# Substitutions in a minibinder designed against a Chitinophaga DUF4240 protein

The starting design was a 78-residue minibinder set against a DUF4240 domain-containing protein from Chitinophaga, meeting it mainly through binder helices 3 and 4. All structures and outcomes here were computed, and no affinity was measured.

Target sequence: MNMQAIFDHFNTHQEIPVDDVTWMIANKLEVYNALQVRTNRNFAIRLLASLVDLRKTYMHDIGIQDIAFGCLMVALHRQIGDCLLVWKAKNTDFDTYCGVDIELVPFMGLPATIAYLKTNTDPDAAKALTYIAGCDEEEDFGDLDRYYAHNDQHWFMTM

Starting binder sequence: MLSKRLIRELKRRKEVFSENLTLEEFERTGGSFYKLFELYMKKFGVKVDVSSKEVKRLVEKFFRRYKKSLYEKRKRRR

Binder S32, F33 and Y34 hydrogen-bonded to target D95, while binder Y34, V50, K56 and V59 surrounded target F94. Along helix 4, binder R57, E60, R64 and K67 formed salt bridges with target D140, K90, E103 and D101, respectively. Further along, binder K68 and Y71 lay against target W155. In each round, a script made substitutions in the reference, the best binder up to that point, and the variant was compared with it.

Round 1. The substitutions were F to H at position 33, R to M at position 57 and K to T at position 67. The variant's predicted grip on the target was far looser, and it was discarded. Binder F33 had rested on target I64 and G99, while binder R57 and K67 had paired with target D140 and D101. No reliable pose emerged, possibly because a nonpolar contact became polar just as those positive charges disappeared.

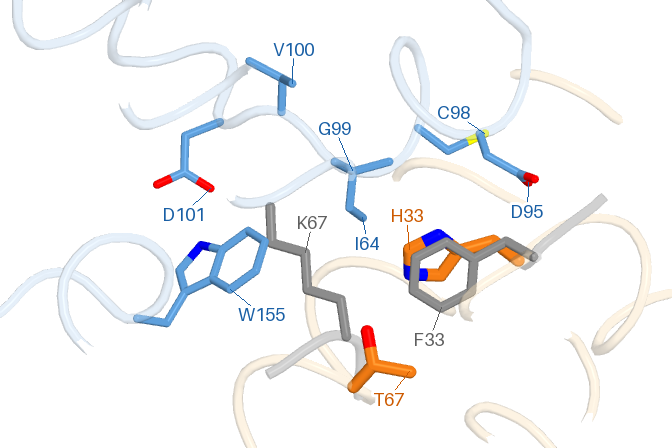
F to H at position 33 and K to T at position 67 near target I64, G99 and D101, with old side chains gray, new ones orange and target residues blue. Here and below, any dashes link polar atoms that lie close in one sampled model; some don't hold up in repeat predictions, and the text doesn't count them.

Round 2. For F to H at position 33, K to W at position 53, R to L at position 57 and E to K at position 72, the model expected binding to fall sharply. The reference stayed, as the variant could not be placed with confidence. Binder K53 and E72 had made little or no contact, which directed suspicion to the positions shared with round 1.

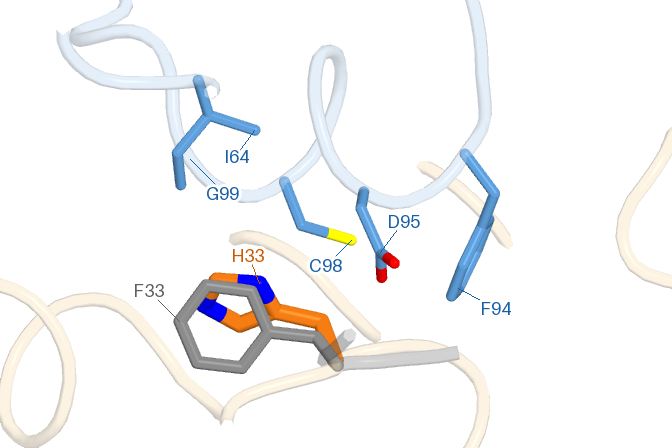
F to H at position 33, with target I64, D95 and G99.

Round 3. With R to H at position 64 and K to I at position 68, the binder was predicted to bind much worse and was not kept. Binder R64 had reached target E103, I102 and the backbone of D140, and binder K68 had touched target W155. Histidine is shorter than arginine and mostly uncharged, so it probably suited this acidic site poorly, though no dependable pose was available to confirm that.

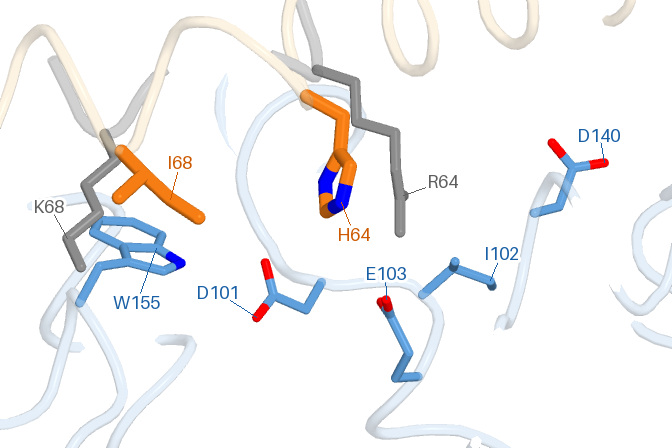
R to H at position 64 and K to I at position 68, with target E103, D140 and W155.

Round 4. With G to R at position 30 and Y to Q at position 71 installed, the variant was predicted to be an inferior binder and was dropped. Binder G30, in a loop, had only grazed target H60, whereas binder Y71 had lain against target Q65, W155 and M159. Losing the ring or the flexible glycine could have mattered, but the variant's placement was too uncertain to tell.

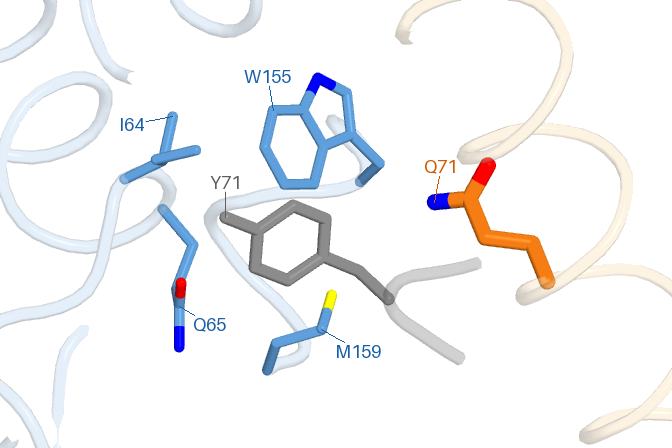
Y to Q at position 71, overlaid on the reference pose near target Q65, W155 and M159.

Round 5. For F to L at position 44 and V to A at position 59, tighter binding was computed, and the variant became the reference. Binder position 44 made no steady target contact before or after. The smaller binder A59 gave up target C98 but kept F94, which binder F37 now also reached. Reduced bulk may have let the helices settle around that ring, although neither substitution was tested alone.

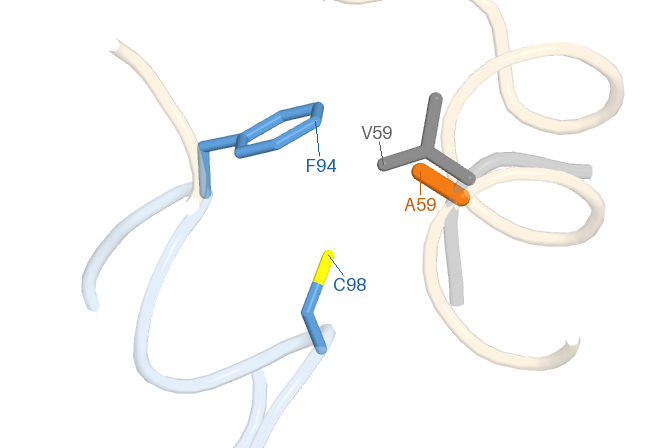
V to A at position 59, beside target F94 and C98.

Round 6. After V to Y at position 50, E to Y at position 60 and R to E at position 64, the predicted grip was far looser, with no trustworthy pose. The reference was retained. Binder V50 had touched target F94, and binder E60 had paired with target K90 and hydrogen-bonded to Y131. Besides disturbing these sites, the substitutions put a negative charge where binder R64 had met target E103, making repulsion likely.

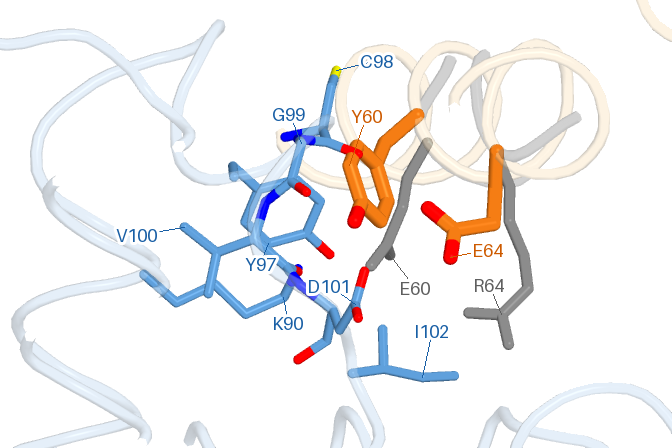
E to Y at position 60 and R to E at position 64, overlaid on the reference pose near target K90, Y97 and D101.

Round 7. For S to Y at position 32, K to N at position 61, R to W at position 64 and K to M at position 67, binding was expected to drop steeply. The variant had no settled placement and was set aside. Binder K61 had been peripheral, but binder S32, R64 and K67 had engaged target D95, E103 and D101. Neutral tryptophan and methionine could not have renewed the salt bridges, a possible cause of the decline.

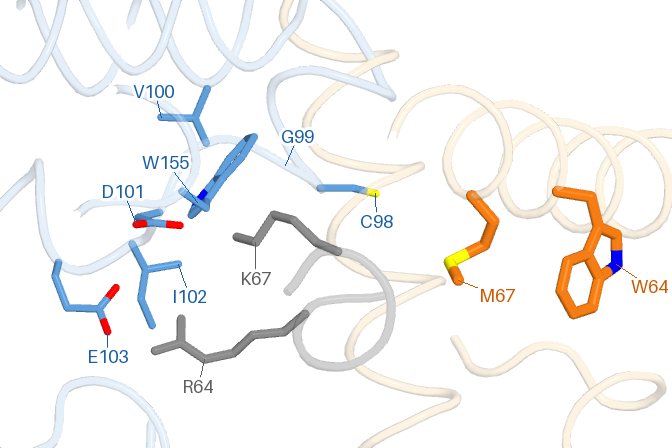
R to W at position 64 and K to M at position 67, overlaid on the reference pose near target D101, E103 and W155.

Round 8. Carrying F to D at position 37 and Y to H at position 71, the binder was modelled as binding much worse, so the reference stood. Binder F37 had contacted target F94, and binder Y71 had contacted target W155 and M159. No convincing pose was found. Aspartate is costly to bury and may have disrupted the nonpolar surroundings of target F94.

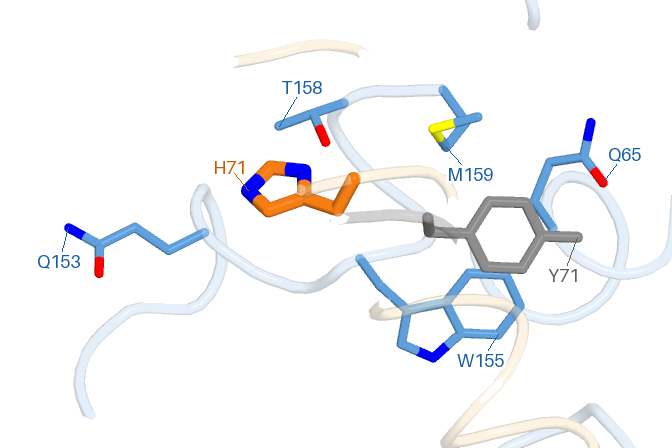
Y to H at position 71, overlaid on the reference pose near target W155 and M159.

Round 9. The variant with S to Y at position 32, F to H at position 33, K to L at position 56 and E to L at position 60 was predicted to be a far inferior binder and was discarded. Binder S32 and F33 had held target D95, and binder K56 and E60 had lain along target Y97. Leucine could offer packing but not the glutamate's bonds to target K90 and Y131. Without a reliable pose, the causes remained unresolved.

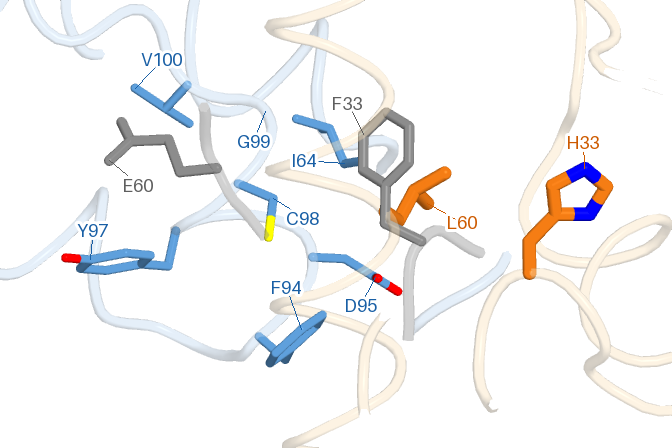
E to L at position 60 and F to H at position 33, overlaid on the reference pose near target I64, D95 and Y97.

Round 10. For F to P at position 33, F to Y at position 63 and K to R at position 67, the computed binding was tighter, and all three were carried forward. Binder P33 lacked the backbone NH needed to hydrogen-bond to target D95, but packed against that residue, I64 and C98. Binder Y63 reached target C98 and G99, where the phenylalanine had made no steady contact, and binder R67 preserved the lysine's polar bonds. Binder R65 also paired with target E139, while binder F37 left target F94 and binder Y71 drew back from target W155. The compact proline may have made room for the tyrosine, though individual contributions were not isolated.

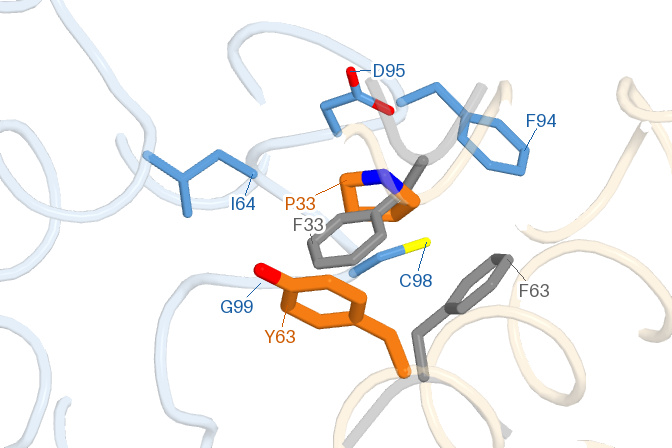
F to P at position 33 and F to Y at position 63, with target I64, D95, C98 and G99.

Round 11. With K to A at position 56 and R to K at position 64, the predicted grip was looser, and the reference was unchanged. Binder A56 still touched target F94 and Y97. Binder K64 kept target E103 and the backbone of D140 but lost D101 and I102, amid other contact shifts nearby. Arginine's broad charged group may span these acids better than lysine's single amine.

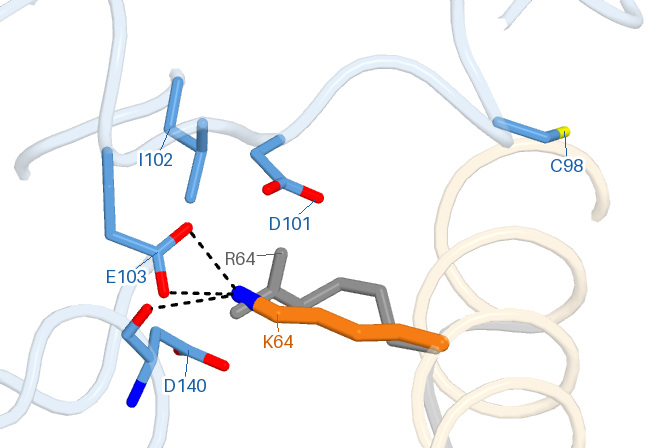
R to K at position 64, with target D101, I102, E103 and D140.

Round 12. For K to G at position 61, Y to F at position 63, R to Q at position 64 and R to K at position 67, the model expected a large fall in binding, and none was kept. Binder Q64 hydrogen-bonded to the target backbone at C98 and V100 but lost the salt bridges to D101 and E103. Binder F63 moved off target C98, while binder K67 still paired with target D101. The missing charge at position 64 was a likely contributor, and glycine may also have destabilized helix 4.

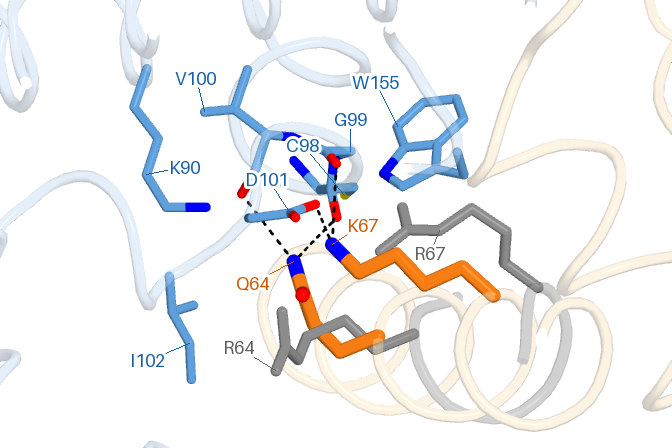
R to Q at position 64 and R to K at position 67, with target C98, V100 and D101.

Round 13. With S to H at position 32, K to M at position 56, E to L at position 60 and R to Q at position 67, the binder was predicted to bind far worse and was dropped. Binder E60 and R67 had paired with target K90 and D101, and their replacements were uncharged. The serine that had bonded to target D95 was also gone. These losses might explain why no firm pose appeared.

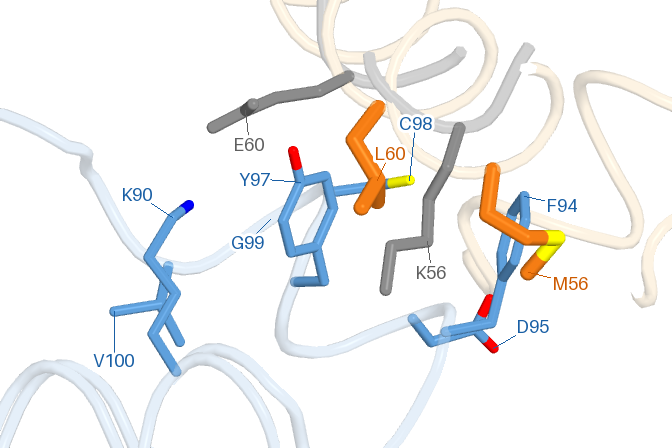
E to L at position 60 and K to M at position 56, overlaid on the reference pose near target K90, F94 and Y97.

Round 14. With P to K at position 33 and R to M at position 74 installed, the variant was predicted to be a much inferior binder and was not adopted. Its placement was uncertain. Binder R74 had made no steady contact, so the likelier cause was the long, charged lysine where binder P33 had fitted against target I64, D95 and C98.

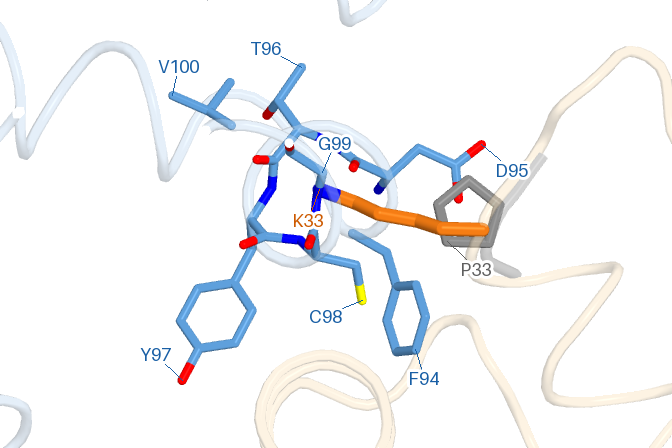
P to K at position 33, overlaid on the reference pose near target D95 and C98.

Round 15. For E to T at position 60, Y to R at position 63 and R to N at position 65, much weaker binding was computed, and the reference stood. Binder E60, Y63 and R65 had respectively met target K90, the C98–G99 surface and E139. Threonine was probably too short to replace the glutamate, and arginine may have suited that uncharged surface poorly. The model gave no dependable pose.

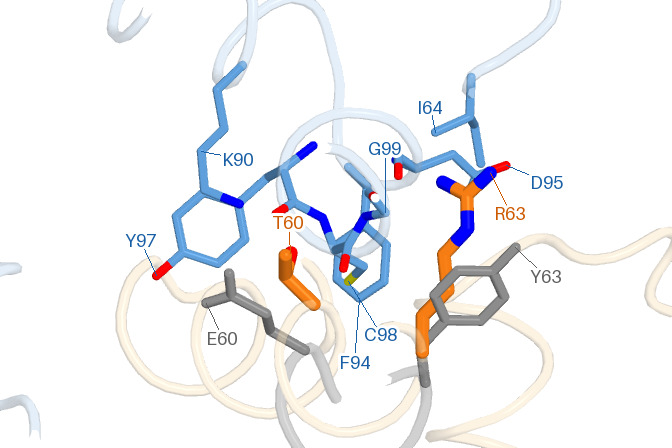
E to T at position 60 and Y to R at position 63, overlaid on the reference pose near target K90, C98 and G99.

Round 16. After K to L at position 14, S to A at position 18, L to I at position 23 and Y to L at position 71, the predicted grip was tighter, and this variant became the reference. The first three positions, in binder helices 1 and 2, made no steady target contact, and binder L71 only brushed target W155, as the tyrosine had. Binder R64 lost target I102 and the D140 backbone, and binder R65 lost target E139. The contacts did not explain the gain, which may have arisen within the binder's own fold.

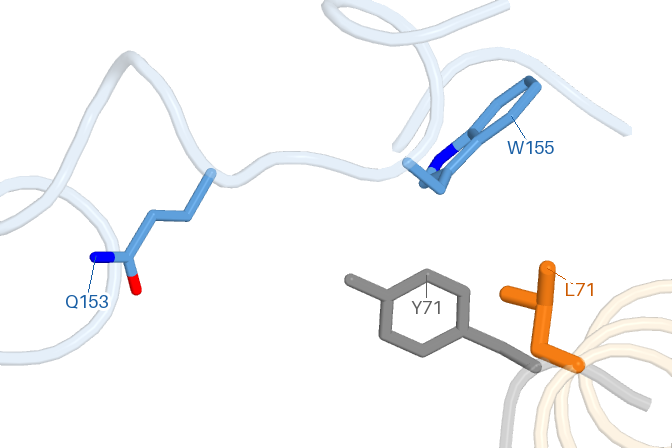
Y to L at position 71, with target Q153 and W155.

Round 17. For V to I at position 50, K to A at position 56 and R to L at position 74, the model expected binding to hold roughly steady, so the reference stayed. Binder I50 kept target F94, binder A56 kept target Y97 but lost F94, and position 74 remained out of steady contact. Binder R57 gained a hydrogen bond to target Y131. The apparent tolerance of alanine at position 56 suggested that position 64 had driven the decline in round 11, although the backgrounds differed.

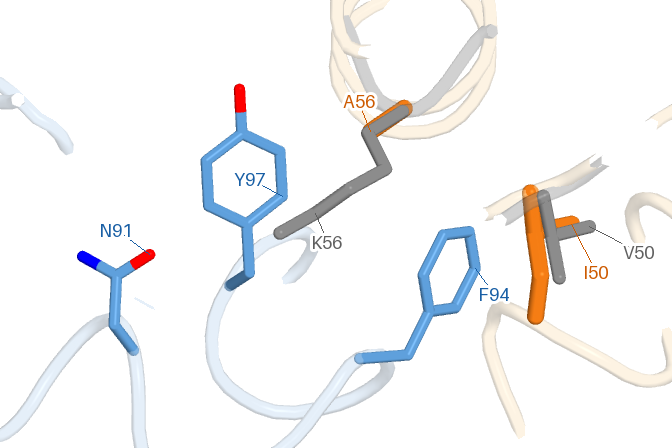
K to A at position 56 and V to I at position 50, with target F94 and Y97.

Round 18. Carrying R to Q at position 57 and E to Y at position 60, the binder was modelled as binding worse and was set aside. Binder Q57 still touched target Y131 but lost the salt bridge to D140. Binder Y60 kept target Y97 and C98 and reached I102, but lost K90 and Y131. The new contacts apparently did not repay the lost charge pairs.

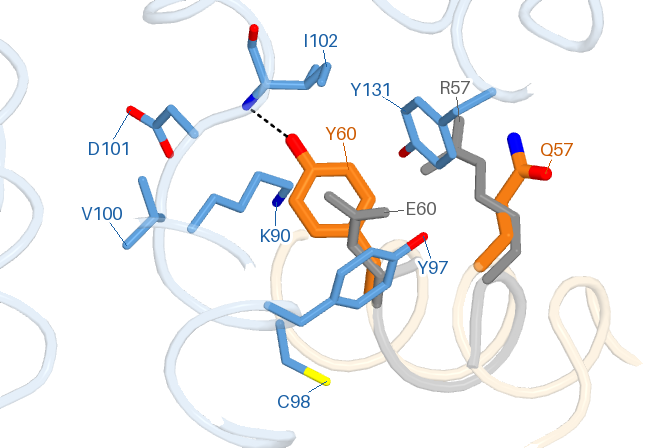
E to Y at position 60 and R to Q at position 57, with target K90, Y97, I102 and Y131.

Round 19. The variant with Y to W at position 34, R to Y at position 57, A to L at position 59 and L to V at position 71 was predicted to be a far inferior binder and was discarded. Binder W34, L59 and V71 repeated their predecessors' contacts. Binder Y57 exchanged target Y131 for C135 and held D140 by a hydrogen bond instead of a salt bridge, while binder E60 lost target Y97. The missing charge, or crowding around target F94, could have been responsible.

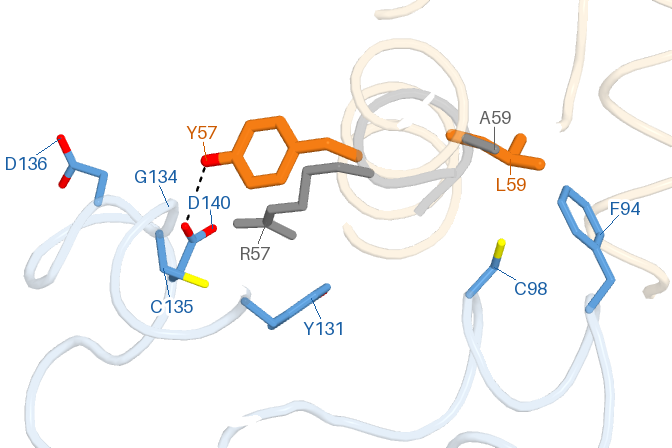
R to Y at position 57 and A to L at position 59, with target F94, Y131, C135 and D140.

The best design overall came from round 16 and included the substitutions from rounds 5 and 10. It was predicted to bind far better than the starting design, with a confidently modelled interface.

Final binder sequence: MLSKRLIRELKRRLEVFAENLTIEEFERTGGSPYKLFELYMKKLGVKVDVSSKEVKRLAEKFYRRYRKSLLEKRKRRR

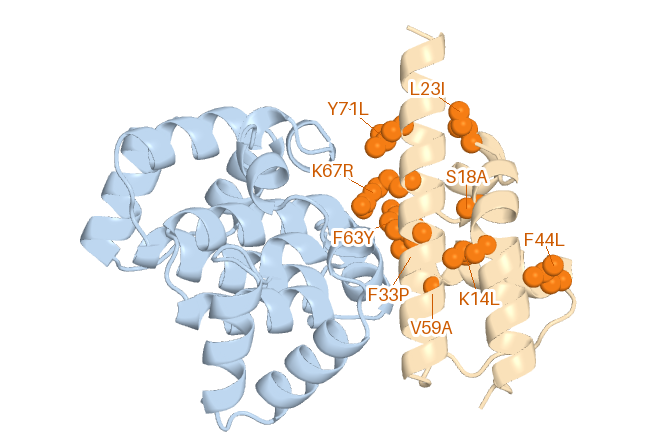
The final complex, with the target pale blue, the binder pale orange and side chains that differ from the start as orange spheres.

Although no substitution was tested alone, the predictions favored close packing on the target's F94–G99 helical surface, bordered by complementary charges. Target F94 was best served by binder Y34, a small alanine at position 59 and valine or isoleucine at position 50, with position 56 tolerating lysine or alanine. Binder S32 and the Y34 backbone held target D95, while proline at position 33 together with tyrosine at position 63 covered target I64, C98 and G99. On helix 4, the predictions favored glutamate at position 60 for target K90 and Y131, and arginines at positions 57, 64 and 67 for target D140, E103 and D101. They argued against removing those charges, enlarging binder S32, putting histidine or lysine at position 33, or placing an acid at position 37.